# Side-chain changes in an antibody Fv designed against archaeal Gar1

Target, the H/ACA RNA-protein complex protein Gar1 from a Candidatus Methanomethylophilaceae archaeon: MDYLGEVETITHDGKIIVRAVTTPDVNNTVFDSLEHKIGTVKRVFGPVDSPYVTVLPTTKADLNGYLNKKTYFKGENRNGKDKGRRGRN

Starting Fv: VH: EVQLVQSGGGLVKPGGSLRLSCAASGITLSDYAMSWVRQAPGKGLEWVSVIFVEGSTYYADSVKGRFTISRDNSKNTLYLQMNSLRAEDTAVYYCARSSYDPSMPGVMEYWGQGTLVTVSS VL: DIQMTQSPSSLSASVGDRVTITCRASQSIRDLLNWYQQKPGKAPKLLIYAASNLQSGVPSRFSGSGSETEFTLTISSLHPDDFATYYCQQTYRLSSPTFGQGTKVEIK

In silico complex, binder last:
């Protein structure tokens, strides 16, 4: 369970955007700094060394409470280690 | 007045087993991530294991497969079951509670007093 | 695992000295570094969290700085109470929050 980054914005359609320090895999679980599940990775975009991560939250309520909070994720980090985001297993 | 009272240490032979306890008062243990940290005589701190609020557990490679972290919420007590003990497991073992402050992720804010485990023939 | 390396391993200093201890991470950990103080026979005590934030009740002569891979703990003017061993810890990886090997500050 590694540091992902800080929440930068909440979209109008109820998604969480994290400014990340690493590249997670799609469907990795995202946690707050207290180890509560907050959602799953839907999409990764932007620069390789500071990507933006779209998180589908587990709840629609009170998402603005996540703004500027640190997040963590569970899963393999692909930044600099393999051939990209397409299938692995 | 958070208190973590440790017990269950002692002398054990190599290959033996021991269970350490860390009883909490002033808090509900299940609301926090809890860790075990050890310190061999004259050496530094070594993280051993963590149990997170949702119940997932992680271990240092040096103890994986031999040690099991658990908690009993009805007794407000954290445990470390240590099996297949080796001489290099000789240390003072601390339990520690992580902060619930989101600005202090994983910070070990409260510590027990430590319990000595000696693994010797 | 993320390796945390402290420098120096020990130092001798006099009351009133400025003391600087460094901690280097084997990869970037952003600001997710904490400092602890430990006196003989006692459990560690938190001094600084998130590289530079002073814990409540810790004297202002303690300060922390750095980010990414290199971090510094500074004691601006050493007091008798500050002779102890100091540890850094990363919380970038919560499933393996490793410590540095420690820096012992001794009376000269």
């Amino acid at each position: 369970m590694d540091y992902l980054g800080e929440v930068e914005t909440i979209t109008h359609d109820g998604k969480i955007i994290v400014r990340a320090v690493t590249t997670p895999d799609v469907n990795n679980t995202v946690f707050d700094s207290l180890e509560h599940k907050i959602g799953t990775v839907k999409r990764v975009f932007g620069p390789v060394d500071s990507p933006y991560v779209t998180v589908l939250p587990t709840t629609k309520a009170d998402l603005n409470g996540y703004l500027n909070k640190k997040t963590y994720f569970k899963g393999e980090n692909r930044n600099g280690k393999d051939k990209g985001r397409r299938g692995r297993n | 007045e958070v208190q973590l009272v440790q017990s269950g240490g002692g002398l054990v032979k190599p290959g033996g087993s021991l269970r350490l306890s860390c009883a909490a008062s002033g808090i509900t243990l299940s609301d926090y991530a809890m860790s075990w940290v050890r310190q061999a005589p004259g050496k530094g701190l070594e993280w051993v294991s963590v149990i997170f609020v949702e119940g997932s557990t992680y271990y240092a490679d040096s103890v994986k497969g031999r040690f099991t972290i658990s908690r009993d919420n009805s007794k407000n007590t954290l445990y470390l079951q240590m099996n297949s003990l080796r001489a290099e497991d000789t240390a003072v073992y601390y339990c520690a509670r992580s902060s619930y402050d989101p600005s202090m992720p994983g910070v070990m804010e409260y510590w027990g007093q430590g319990t000595l485990v000696t693994v010797s023939s | 695992d993320i390796q945390m390396t402290q420098s120096p391993s020990s130092l001798s200093a006099s009351v009133g000295d400025r003391v600087t201890i460094t901690c280097r991470a084997s990869q970037s950990i952003r600001d997710l570094l904490n400092w602890y103080q430990q006196k003989p026979g006692k459990a560690p005590k938190l001094l600084i969290y998130a590289a530079s934030n002073l814990q409540s009740g810790v004297p202002s002569r303690f300060s922390g700085s750095g980010s990414e891979t290199e971090f510094t703990l500074t004691i601006s003017s050493l007091h008798p109470d500050d002779f102890a061993t100091y540890y850094c810890q990363q919380t970038y990886r919560l499933s393996s929050p490793t410590f540095g090997q420690g820096t012992k500050v001794e009376i000269k």

The site combined target strand residues, including D2, Y3, V21, K70 and Y72, with loop residues such as M1, S33 and E35. Light CDR-L3 initially lay against target M1 to Y3, and heavy CDR-H3 against target S33, K70 and Y72. Binder residues are marked heavy or light and numbered sequentially along each chain; unmarked residues are the target's. Nothing was tested at the bench, so all structures and binding effects are computed predictions.

## 1. Heavy S99->M/light Y92->R/light R93->N

This variant ranked far worse than the start and had no reliable pose. In CDR-L3, light Y92 had packed on Y3 and V21, and light R93 had formed a salt bridge with D2; heavy S99 had only grazed L34. Losing the ring and the charge pair may have been costly, but the changes were not separated.

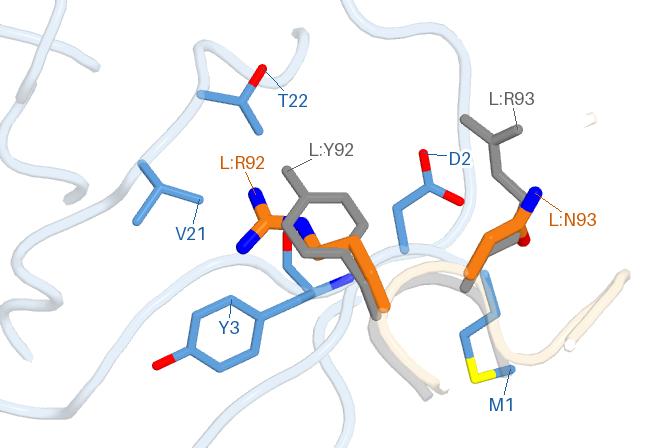
Light Y92->R/light R93->N laid onto the earlier pose near target D2, Y3 and V21, with old side chains gray, new ones orange and target residues blue. Each close-up shows one of several predicted models, with close polar atoms joined by dashes; the discussion ignores those that don't recur across predictions.

## 2. Heavy Y100->R

The predicted effect was positive, and the change was kept. In CDR-H3, the tyrosine had scarcely reached L34, whereas arginine packed against it, plausibly through its aliphatic stem. The pose shifted: heavy F52 and V53 also closed on L34, the latter adding a backbone-to-backbone hydrogen bond. Heavy P102 and P105 left S33, and light L94 left E35.

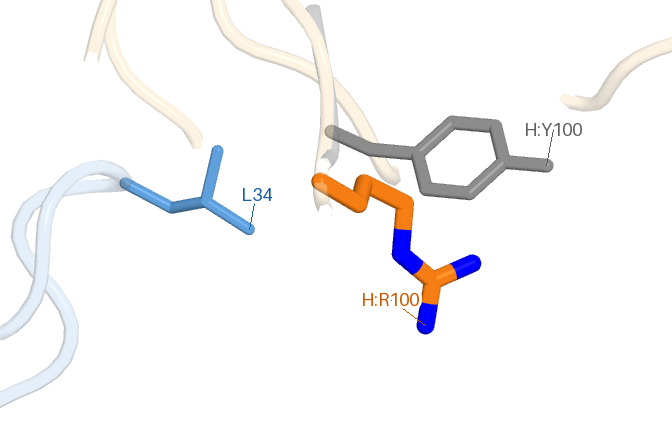
Heavy Y100->R beside target L34.

## 3. Heavy P105->L

Leucine ranked far worse than the best design so far, with no dependable placement on the target. The CDR-H3 proline had packed on K70 and Y72, and its compact ring may also have held the loop in shape.

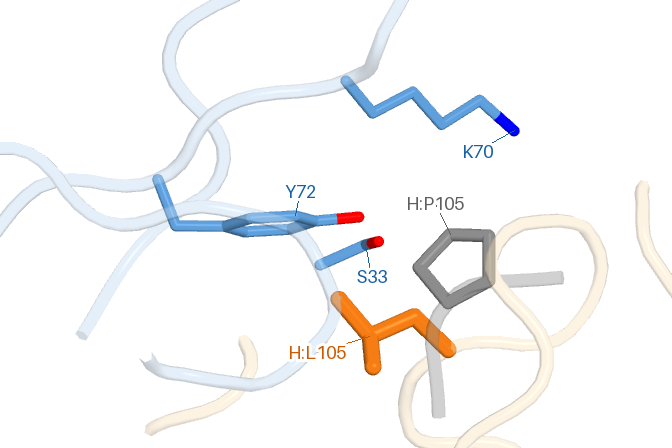
Heavy P105->L with target S33, K70 and Y72.

## 4. Heavy P102->Y/light L32->E

The pair had a strongly negative predicted effect and left the pose uncertain. Heavy P102 had rested on K69, and light L32, in CDR-L1, on Y3 and K70. Either the bulky ring or the charge at a nonpolar contact could have been responsible.

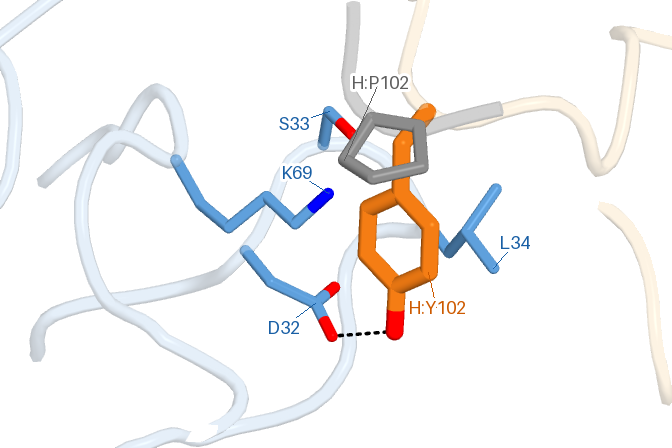
Heavy P102->Y with target S33, L34 and K69.

## 5. Heavy S56->G/light L94->R

This variant ranked far worse, and no trustworthy pose emerged. Glycine removed the CDR-H2 hydroxyl that had hydrogen-bonded to E35. Arginine put a long, charged side chain where light L94 had packed among M1, S33 and Y72, a setting that probably suits hydrocarbon better.

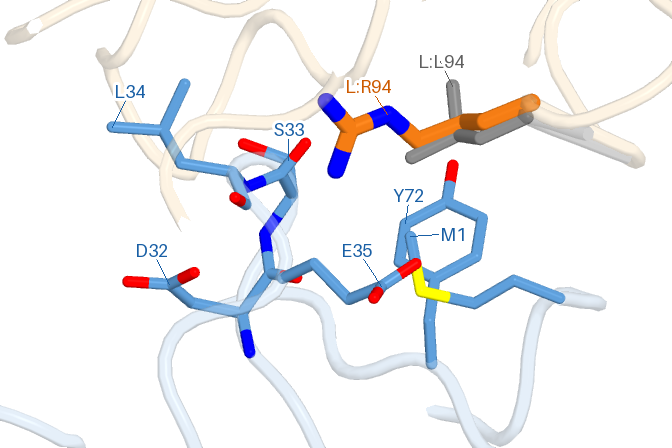
Light L94->R laid onto the earlier pose near target M1, S33 and Y72.

## 6. Heavy V53->T

Threonine ranked worse. Valine had packed on L34 and H36 and bonded to the L34 backbone, while the similarly shaped threonine only brushed this loop, suggesting that nonpolar character mattered. As the pose shifted, heavy F52, E54 and S56 lost contacts with L34, H36 and E35, respectively, although heavy P102 and P105 returned to S33.

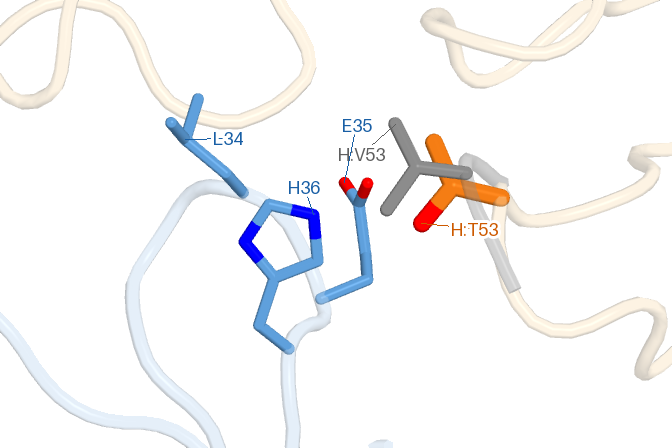
Heavy V53->T beside target L34, E35 and H36.

## 7. Light L32->P

The predicted effect was strongly negative, and the Fv could not be placed with confidence. Proline probably could not reproduce leucine's packing on Y3 and K70, and may have distorted CDR-L1.

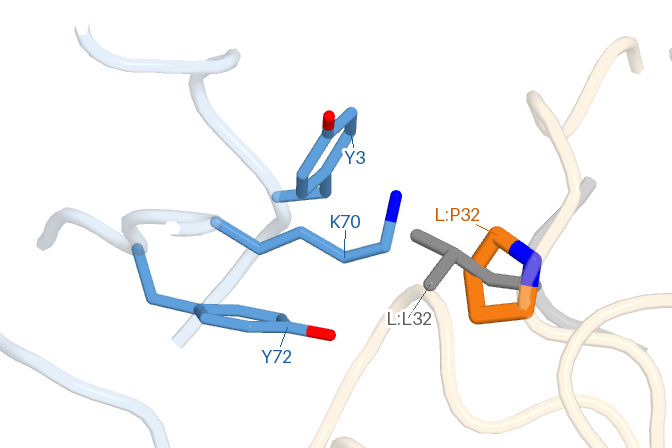
Light L32->P laid onto the earlier pose near target Y3, K70 and Y72.

## 8. Heavy V53->L/light L94->Q

Together these ranked far worse and gave no credible pose. Both original residues had combined packing with a backbone hydrogen bond, heavy V53 to L34 and light L94 to M1. Extra bulk at the first or polarity at the second might have disturbed that close fit.

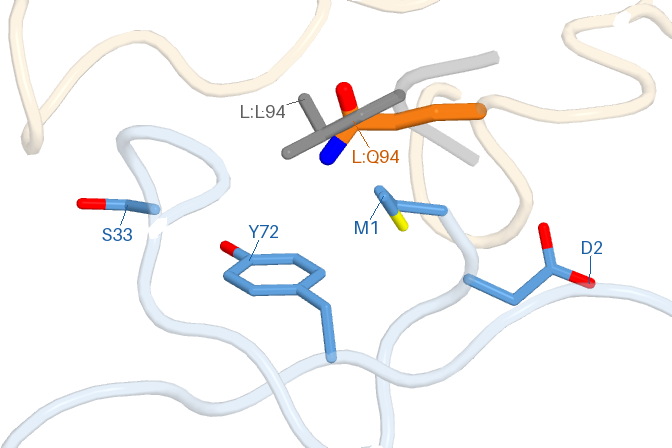
Light L94->Q with target M1, S33 and Y72.

## 9. Heavy F52->R

Arginine had a large negative predicted effect, leaving the pose unresolved. The CDR-H2 phenylalanine had packed on M1, L34 and E35. Its flat, nonpolar surface was apparently worth more than a possible charge pair with E35.

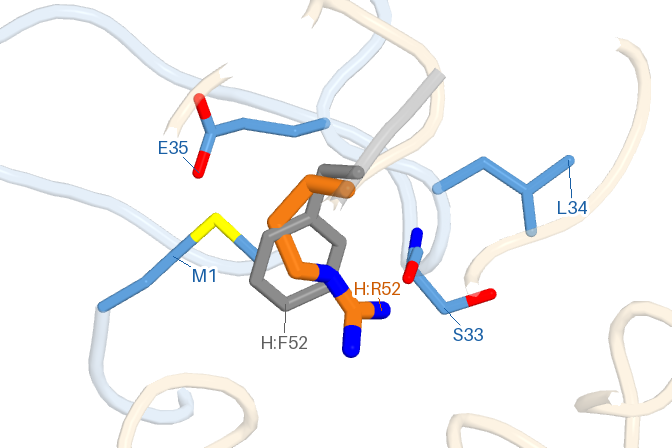
Heavy F52->R laid onto the earlier pose near target M1, L34 and E35.

## 10. Light Y92->M/light L94->D

The variant ranked far worse, without a reliable pose. Methionine removed the ring that had lain on Y3 and V21, and aspartate brought charge to the contact with M1, S33 and Y72. Either could have loosened CDR-L3.

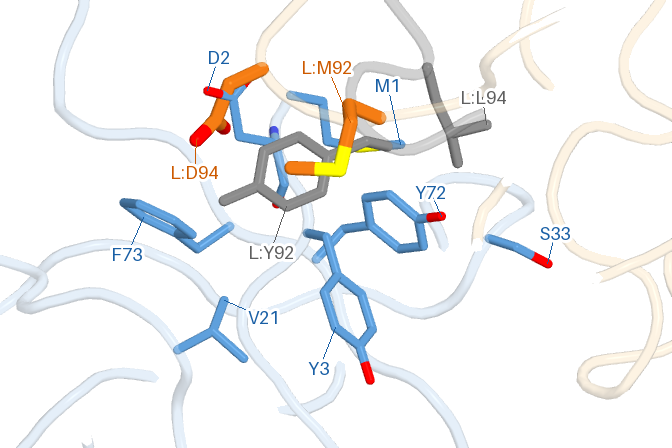
Light Y92->M/light L94->D laid onto the earlier pose near target M1, Y3, V21 and Y72.

## 11. Heavy E54->S/light L94->I

This pair ranked better and became the best design so far. Heavy E54 had packed on H36; serine instead packed on and hydrogen-bonded to E35, and removed a negative charge near that acid. Isoleucine kept leucine's backbone bond to M1 and its packing on M1, S33 and Y72. The new contacts were serine's, but neither change was tested alone.

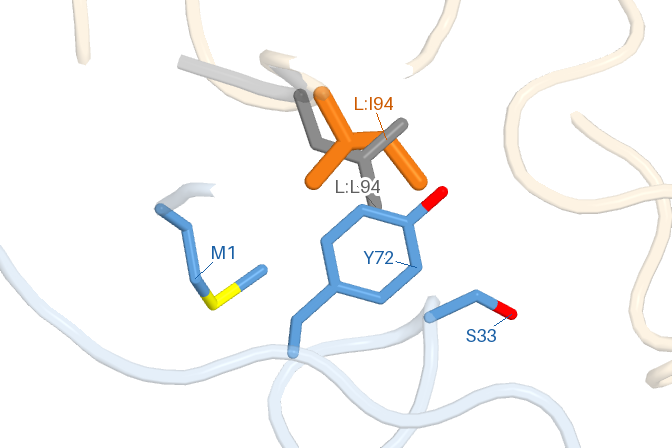
Light L94->I with target M1, S33 and Y72.

## 12. Heavy A33->D/heavy S103->F/light R93->P

The predicted effect was strongly negative, and the Fv adopted a different pose. Heavy A33 (CDR-H1) and S103 had only skimmed L34 and K70; their replacements formed a salt bridge with R19 and packed on F45, respectively. Light R93's salt bridge with D2 was gone, and the proline merely grazed V48 and D49. The new contacts evidently did not compensate.

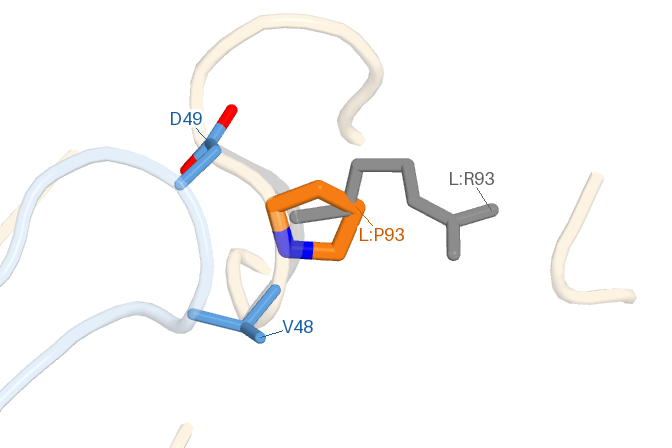
Light R93->P near target V48 and D49, with the old binder laid onto the new pose.

## 13. Heavy F52->W/heavy S54->E/heavy S56->T

These CDR-H2 changes ranked far worse. Tryptophan kept the packing on L34 and E35 but lost M1. Neither replacement for the serines retained the hydrogen bond to E35, and heavy V53 lost both its packing and its backbone bond with L34. Larger side chains may have pushed the loops apart.

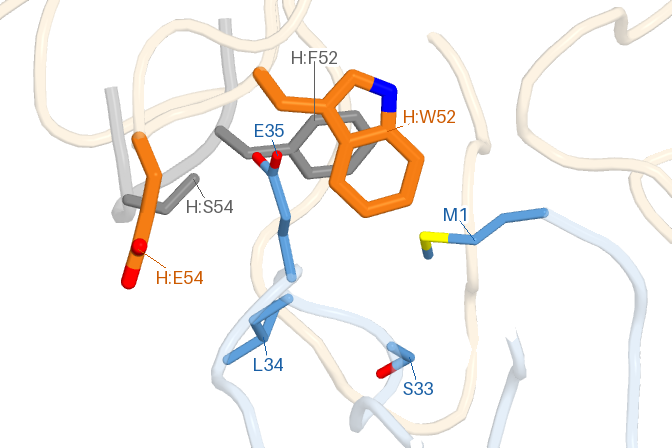
Heavy F52->W/heavy S54->E near target M1, L34 and E35.

## 14. Heavy P102->D/heavy S103->A/light R30->H

The predicted effect was positive, and all three changes were carried forward. Heavy P102 had only packed on K69; aspartate added a salt bridge to it, packed on K70 and hydrogen-bonded to the K70 backbone. Heavy A103 remained marginal to K70, and light H30 preserved the packing on Y3 and V21. Light D31 lost its salt bridge with K70, and light L32 its packing there. An acid beside two lysines was the likeliest source of the gain, though it was not isolated.

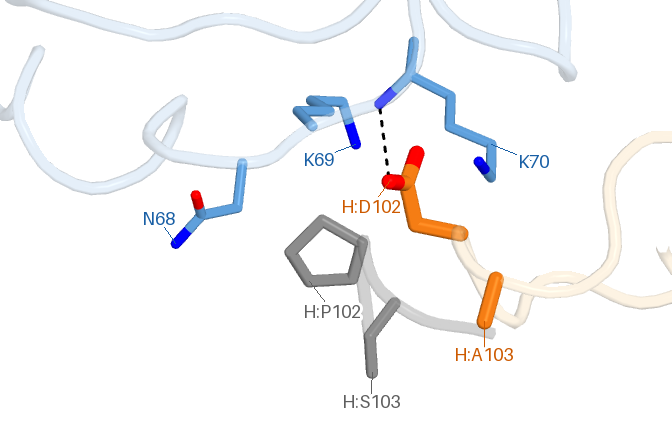
Heavy P102->D/heavy S103->A with target N68, K69 and K70.

## 15. Light T91->S/light I94->V

Shortening both side chains ranked worse. Light T91's backbone had hydrogen-bonded to Y72, whereas serine made no stable contact. Valine kept the contacts with M1 and Y72 but not S33, and heavy D102 let go of K70. The missing methyl groups may have helped seat CDR-L3.

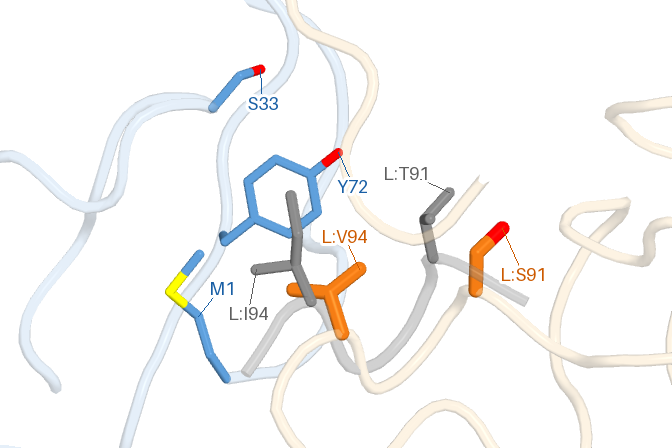
Light T91->S/light I94->V with target M1, S33 and Y72.

## Final design and what the target favors

Variant 14 was the best overall, ranking far better than the start with a confidently predicted interface. It carried heavy E54->S/heavy Y100->R/heavy P102->D/heavy S103->A/light R30->H/light L94->I.

Final Fv: VH: EVQLVQSGGGLVKPGGSLRLSCAASGITLSDYAMSWVRQAPGKGLEWVSVIFVSGSTYYADSVKGRFTISRDNSKNTLYLQMNSLRAEDTAVYYCARSSRDDAMPGVMEYWGQGTLVTVSS VL: DIQMTQSPSSLSASVGDRVTITCRASQSIHDLLNWYQQKPGKAPKLLIYAASNLQSGVPSRFSGSGSETEFTLTISSLHPDDFATYYCQQTYRISSPTFGQGTKVEIK

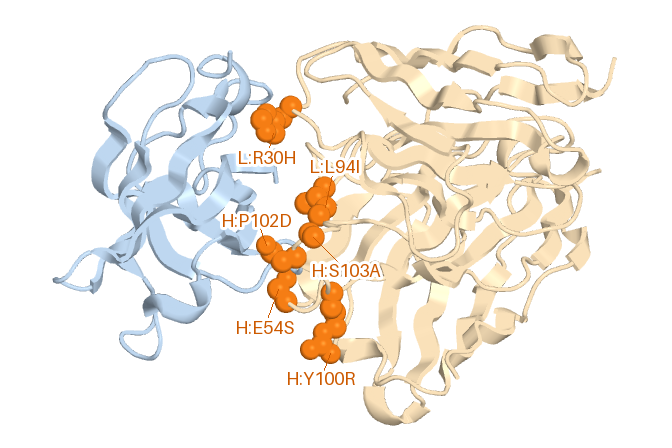
The final complex, with the target pale blue, the binder pale orange and side chains that differ from the start as orange spheres.

The predictions favored enclosing target L34 with heavy F52, V53 and R100, and offering E35 hydroxyls from heavy S54, S56 and Y58. At K69 and K70 they favored an acid at heavy 102, with heavy P105 packed on K70 and Y72. On the light chain, the preferred arrangement kept L32 and Y92 against target Y3, R93 paired with D2, T91 bonded to Y72, and isoleucine or leucine at 94 among M1, S33 and Y72.

The predictions argued against charge at heavy 52, polarity at heavy 53, leucine at heavy 105 and proline at light 32. Polar or charged residues at light 94, enlarged CDR-H2 side chains and shortened CDR-L3 side chains also fared poorly, though only in combined changes.